User: The target is a type II toxin-antitoxin system HicA family toxin from Betaproteobacteria.

Target sequence: MSRSSATFCMDKTINQLIMKMVRMGWTVKRGRHAKLYHPSGRAFVTFSMTPSDHRCLMNIQRDIKRLQARLDAALENMAGEL

Starting antibody Fv, each chain numbered sequentially: VH: DVKLVESGGGLVKLGGSLKLSCAASGFTFSSYIMSWVRQTPEKRLELVAVITQFGAATYYPDTVKGRFTISRDNAQNTLYLQMSSLKSEDTALYYCARYKGRFDESFAYWGQGTTLTVSS VL: DVVMTQTPLSLPVSLGDQASISCRSSQSLLYYDGSSLLHWYLQKPGQSPKLLIYKASNRASGVPDRFSGSGSGTDFTLKISRVEAEDLGVYFCSQSNPFLATFGGGTKLEIK

Folding the sequences together gives this model.
């Protein structure tokens, strides 16, 4: 299996965002809808592989930030309990 | 306060092995990608390893790939670098480093470093 | 690999002088959001590197406003408007686009 540069989204700028998130520890699972999973694997953000509206970038960015903040708080609480 | 403290450096023969540790505190360790950066005697800075938050992915430059292994223990807040097949060019001060934020890839936090010397 | 080239290698100054350090990358560091993923670090004698400027022009927390970064794409400049004794040391530029970070060779800022 050759490793090629990944293309996750037809929109060039969204693809650059997804590629950055992957190198920052997020993972992509493809299916009916593409899913970008938080590094913990506990939750994900969906995105379109073929978006019709470039404004989707802002929504994806917002969703990523919200998910990160929520899961960070949860992980911090678990660490404190031990 | 973010604190990173490296240890385990020393003098090792060519072809030898050594494991470095970095104790982390002052932040939620499992939420951050961690890196090892080394500084050669010529003062050049080189990234040598990166590990994702839970170890799902690791990255190495070609200069160390296959010889170095980065790992982490999130329960102990400790980052490791296992080095093997050591060469003279691996002589350096090794830093544990963390990014500025979860989305920023600038190195905002550095330890004091631990020295590896590889003797011929 | 993205090669980072710094000039000069050594920059002798008098206190109070303006200093200017150049960094050039072998490929564009421009990101889709218009930022350039170029960072500056200062390493004072006997200390670890310290983040000075991130994304070409943003000062890190606690960095005096006499430090300014500029440039986009492949050519970047760090300026110090009035050099103070605490500014002496080695300055490194670094890129974080797209894969493994690479560093420039450093510029030593020292007293004439």

Reply: All structures and outcomes here are computed predictions, not assay measurements.

User: The first trial is H:R102F + L:P98S, with H: and L: marking antibody chains and target residues unprefixed. H:Arg102 packs against Gln68 and salt-bridges Asp72; L:Pro98 grazes Arg23. Does this at least match the start?

Reply: No, it is predicted to fall far short, with no reliable binding mode. Losing the salt bridge or the proline's rigidity could be responsible.

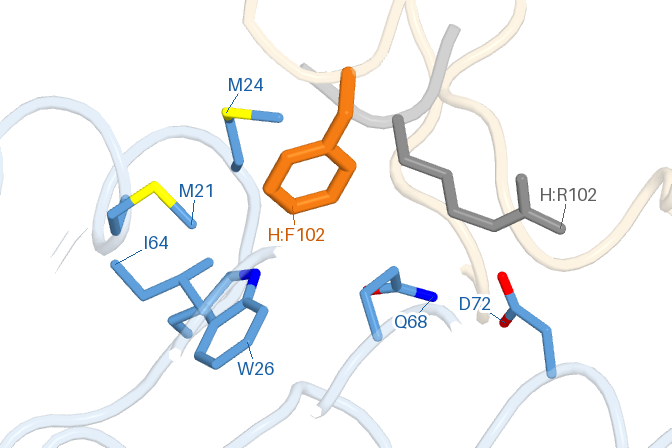
H:R102F near Met24, Gln68 and Asp72, with old side chain gray, new orange and target residues blue. Dashes in these pictures mark polar contacts in a single prediction; some don't hold up in repeat predictions, and the text doesn't count them.

User: L:Tyr31 lies against Gln16 and Lys20. Does L:Y31D bind less or more avidly than the running best?

Reply: More avidly, by prediction, so it is carried forward. L:Asp31 salt-bridges Lys20 and Arg23. Matching this positive helical patch apparently outweighs two backbone hydrogen bonds lost nearby.

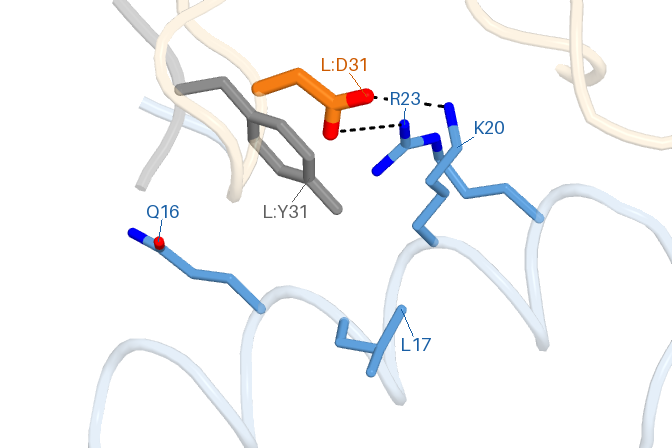
L:Y31D near Gln16, Lys20 and Arg23.

User: H:Thr28 rests on Leu75, while H:Ser31 skims Asp72 and Leu75. Does H:T28K + H:S31D hurt binding?

Reply: No, it is predicted to be essentially neutral and is not kept. H:Lys28 only brushes Leu75, and H:Asp31 has no lasting contact, so these charges seem to find no partners.

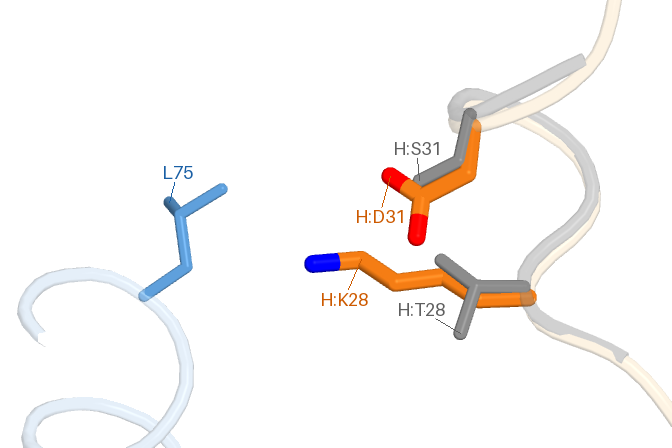
H:T28K + H:S31D near Leu75, with the old binder overlaid on the new pose.

User: H:Phe54 sits against Pro39 and Ser40, and H:Arg102 still contacts Gln68 and Asp72. Does H:F54Y + H:R102L improve recognition?

Reply: No, predicted recognition is about unchanged, and the running best stays. The binder shifts, with H:Tyr54 keeping both loop contacts and H:Leu102 touching Gln68. The Asp72 salt bridge looks dispensable here, perhaps offset by new contacts with Arg23 and Met24.

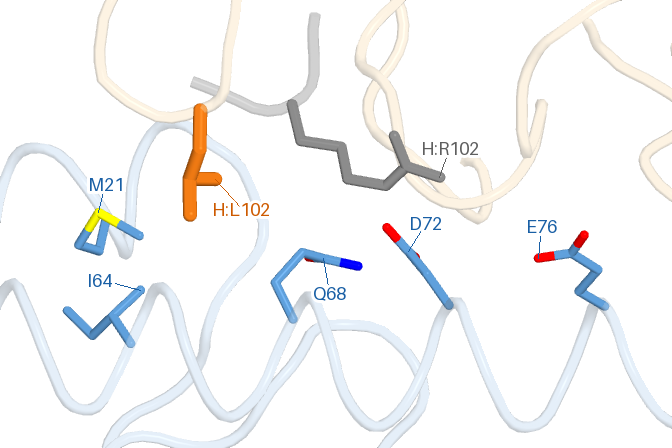
H:R102L near Gln68, Asp72 and Glu76.

User: H:Glu105 salt-bridges Lys20 and Arg23 and touches Met24. I need something at least as good as the running best. Does H:E105D clear that bar?

Reply: Yes, it roughly matches it in prediction, without replacing it. The shorter H:Asp105 keeps Met24 but loses both salt bridges, and L:Lys55 now lies near the like-charged Lys20. The contacts don't explain why this costs so little.

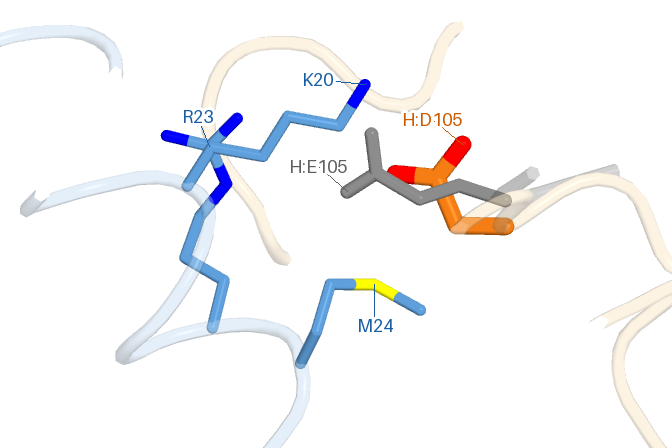
H:E105D near Lys20, Arg23 and Met24.

User: H:Ile33 packs against Met24, and L:Phe99 against Arg23. Does H:I33Y + L:F99Y bind less or more avidly?

Reply: Far less avidly, the prediction says, with no dependable complex. The ring may crowd Met24, or the hydroxyl added at L:99 may fit poorly.

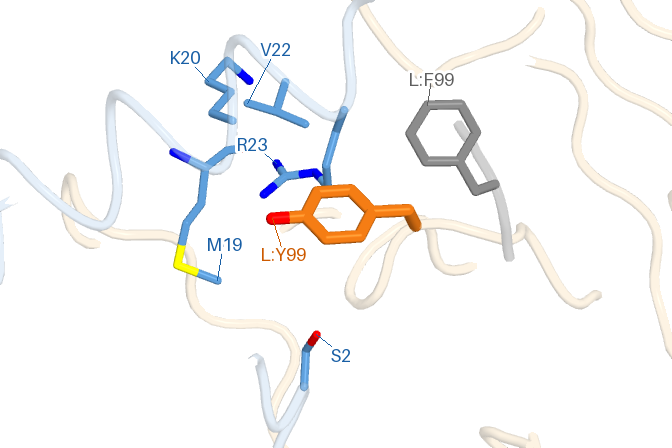
L:F99Y near Val22 and Arg23, overlaid on the earlier pose.

User: H:F54R + L:F99Y replaces the phenylalanines touching Pro39 and Ser40, and Arg23, respectively. Does binding suffer?

Reply: Yes, predicted binding suffers badly, and no clear pose emerges. Recurring in two poor variants makes L:F99Y suspect, but arginine could also be a poor substitute for nonpolar packing on Pro39.

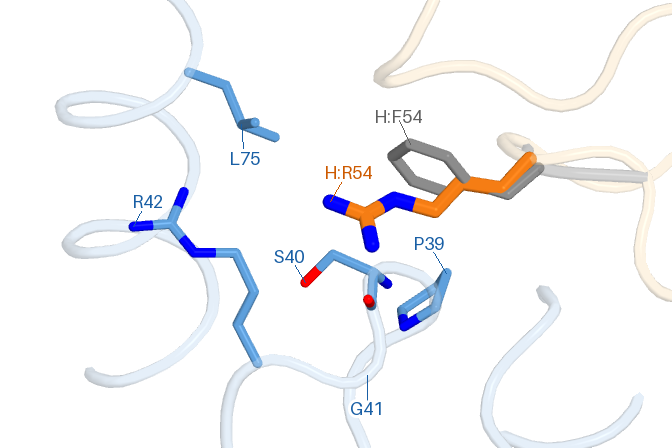
H:F54R near Pro39, Ser40 and Arg42, overlaid on the earlier pose.

User: L:Asp31 pairs with Lys20 and Arg23. L:Tyr32 lies along Gln16, Leu17 and Lys20 and hydrogen-bonds to Gln61. Does L:D31G + L:Y32F improve recognition?

Reply: No, predicted recognition worsens sharply. L:Gly31 makes no steady contact, while L:Phe32 keeps the packing without the hydrogen bond. The lost salt bridges are a plausible cause, though the missing hydroxyl may contribute.

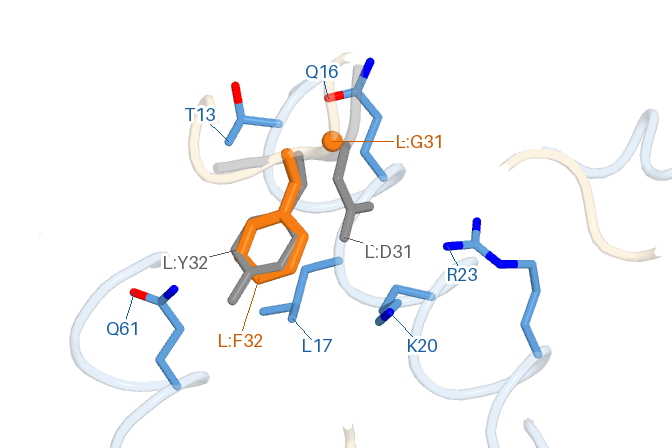
L:D31G + L:Y32F near Gln16, Lys20, Arg23 and Gln61.

User: H:R102K + L:Y32K changes the arginine paired with Asp72 and that same tyrosine. Does it keep up with the running best?

Reply: No, it is predicted to fall far behind, without a trustworthy pose. H:Lys102 preserves the charge, whereas L:Lys32 removes a ring and brings positive charge toward Lys20. The latter seems likelier to hurt, but neither is isolated.

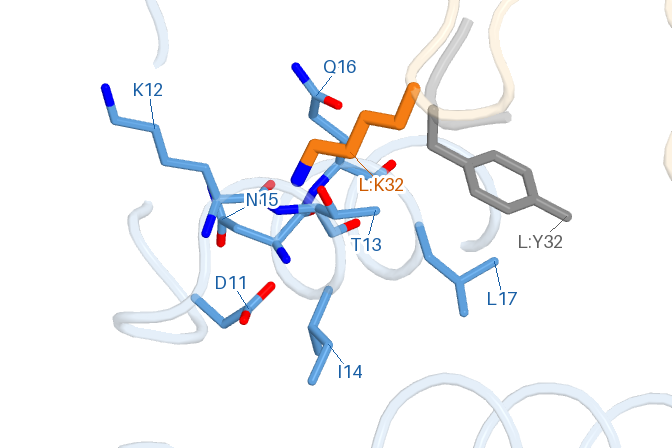
L:Y32K near Thr13, Gln16 and Leu17, overlaid on the earlier pose.

User: H:Ile33 and H:Tyr99 both contact Met24. Does H:I33P + H:Y99L bind less or more avidly?

Reply: Much less avidly in the model, which finds no convincing arrangement. Both mutations probably disturb the packing around Met24, and proline may also distort the backbone.

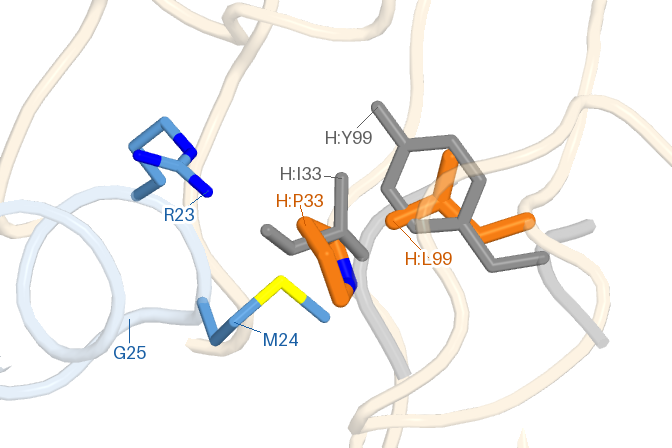
H:I33P + H:Y99L near Arg23, Met24 and Gly25.

User: Does H:I33G alone, removing that isoleucine's side chain from Met24, hurt binding?

Reply: Yes, predicted binding drops steeply, with no reliable pose. This single mutation suggests H:33 needs a side chain to cover Met24 or steady its own loop.

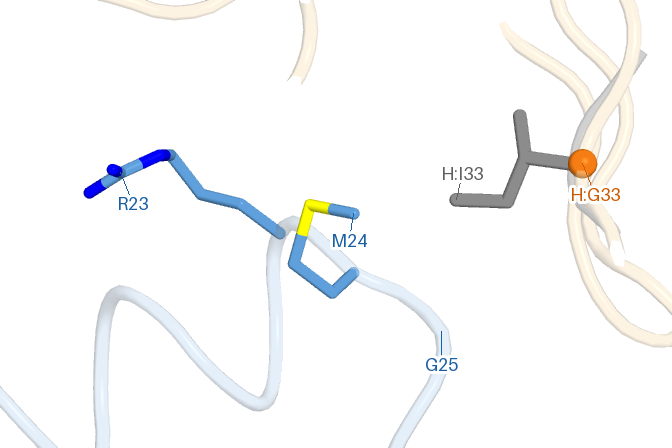
H:I33G near Met24 and Gly25, overlaid on the earlier pose.

User: L:Tyr32 contacts Gln16, Leu17, Lys20 and Gln61, and L:Pro98 now rests against Arg23. Does L:Y32W + L:P98W improve recognition?

Reply: No, computed recognition is far worse, and the binder's placement is uncertain. Either tryptophan may be too bulky to fit against this helix.

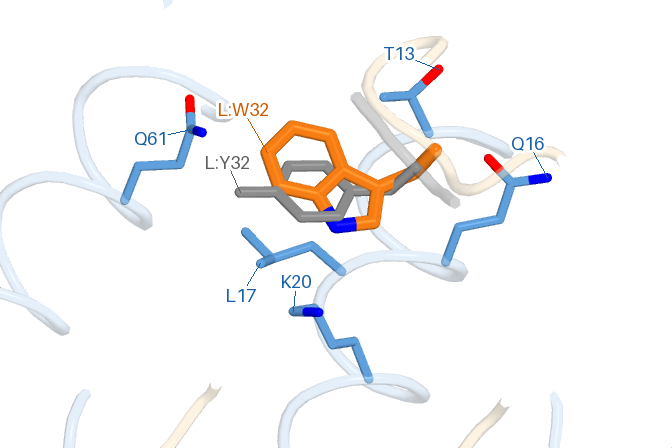
L:Y32W near Gln16, Leu17 and Lys20, overlaid on the earlier pose.

User: H:Glu105 bridges to Lys20 and Arg23 and touches Met24; L:Leu37 grazes those two basic residues. Does H:E105D + L:L37D at least match the running best?

Reply: Yes, it is predicted to surpass it, and both mutations are kept. H:Asp105 retains only Met24, L:Asp37 brushes Lys20, and L:Asn97 gains a hydrogen bond to Arg23. Since H:E105D alone is neutral, L:L37D appears to supply the gain in this background, perhaps through more negative charge beside the basic patch.

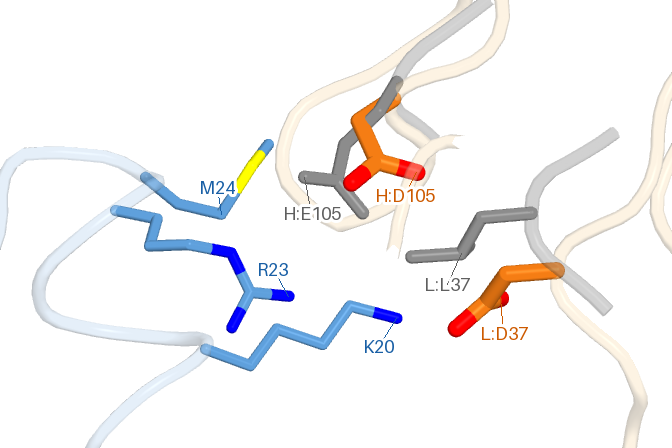
H:E105D + L:L37D near Lys20, Arg23 and Met24.

User: H:Asp105 now touches Met24. Does H:D105Y bind less or more avidly?

Reply: Far less avidly, by prediction, with no credible pose. Either acid is tolerated here, so tyrosine probably adds too much bulk or removes useful charge near Lys20 and Arg23.

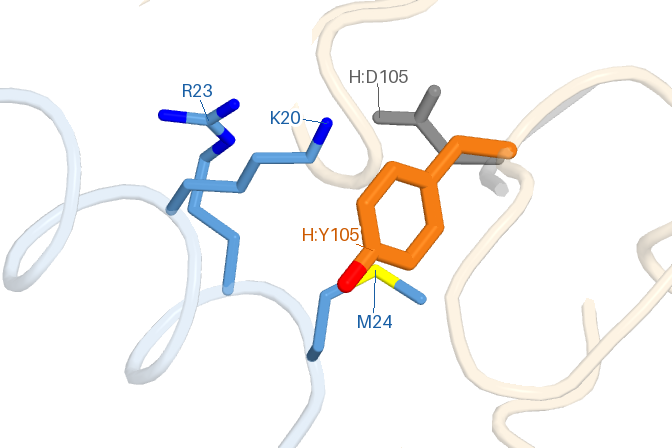
H:D105Y near Lys20, Arg23 and Met24, overlaid on the earlier pose.

User: L:Phe99 packs against Arg23. Does L:F99I hurt binding?

Reply: No, it is essentially neutral in prediction and is not adopted. L:Ile99 still meets Arg23, suggesting that nonpolar contact suffices without a ring.

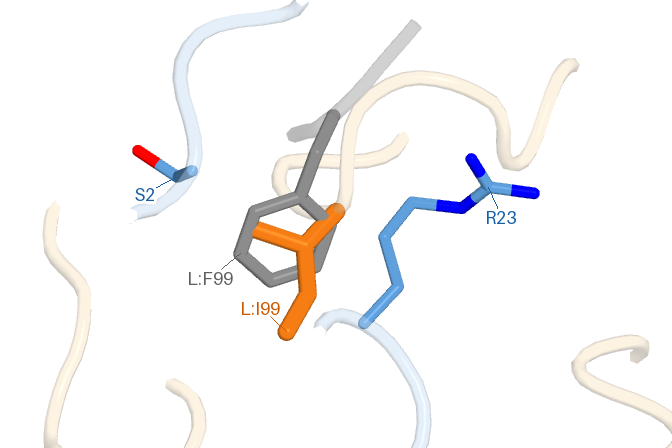
L:F99I near Ser2 and Arg23, with the old binder overlaid on the new pose.

User: H:Ile33 covers Met24, and H:Phe54 meets Pro39 and Ser40. Does H:I33V + H:F54I improve recognition?

Reply: Yes, predicted recognition improves, and both are carried forward. H:Val33 keeps Met24, while H:Ile54 contacts Ser40 and Met78. The binder shifts: H:Thr28 reaches Glu76, and H:Ser30 touches Ala79 and hydrogen-bonds to the Leu75 backbone, while H:Phe103 gives up Met21 and Ile64. Smaller side chains may allow this reseating, but neither mutation can be credited alone.

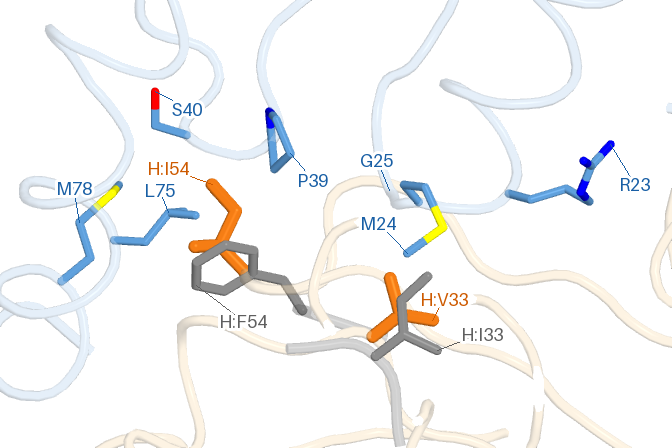
H:I33V + H:F54I near Met24, Ser40 and Met78.

User: Which design is best overall?

Reply: The one carrying H:I33V + H:F54I + H:E105D + L:Y31D + L:L37D, predicted to bind far better than the start, with a confidently modelled interface.

Its sequence: VH: DVKLVESGGGLVKLGGSLKLSCAASGFTFSSYVMSWVRQTPEKRLELVAVITQIGAATYYPDTVKGRFTISRDNAQNTLYLQMSSLKSEDTALYYCARYKGRFDDSFAYWGQGTTLTVSS VL: DVVMTQTPLSLPVSLGDQASISCRSSQSLLDYDGSSDLHWYLQKPGQSPKLLIYKASNRASGVPDRFSGSGSGTDFTLKISRVEAEDLGVYFCSQSNPFLATFGGGTKLEIK

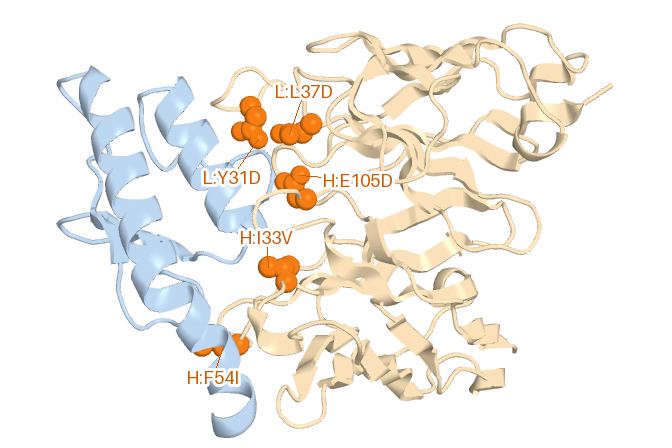
The final complex, with target pale blue, binder pale orange and side chains differing from the start as orange spheres.

User: What does this target want from a binder?

Reply: The predictions favor acids around Lys20 and Arg23. In the final model, L:Asp31, L:Asp37 and H:Asp105 all salt-bridge Arg23, and H:Asp105 also reaches Lys20. They favor nonpolar cover for Met24, from a branched side chain at H:33 alongside H:Tyr99, and retaining L:Tyr32 along Gln16, Leu17 and Lys20.

Isoleucine or an aromatic ring suits H:54 beside Ser40, and phenylalanine or isoleucine suits L:99 against Arg23. H:Arg102 pairs with Asp72 and Glu76, though leucine is tolerated in one combination.

The clearest things to avoid are glycine at H:33 and tyrosine at H:105. Tyrosine at L:99, removing the acid at L:31, and replacing L:Tyr32 or L:Pro98 also look risky, but that evidence comes only from paired mutations.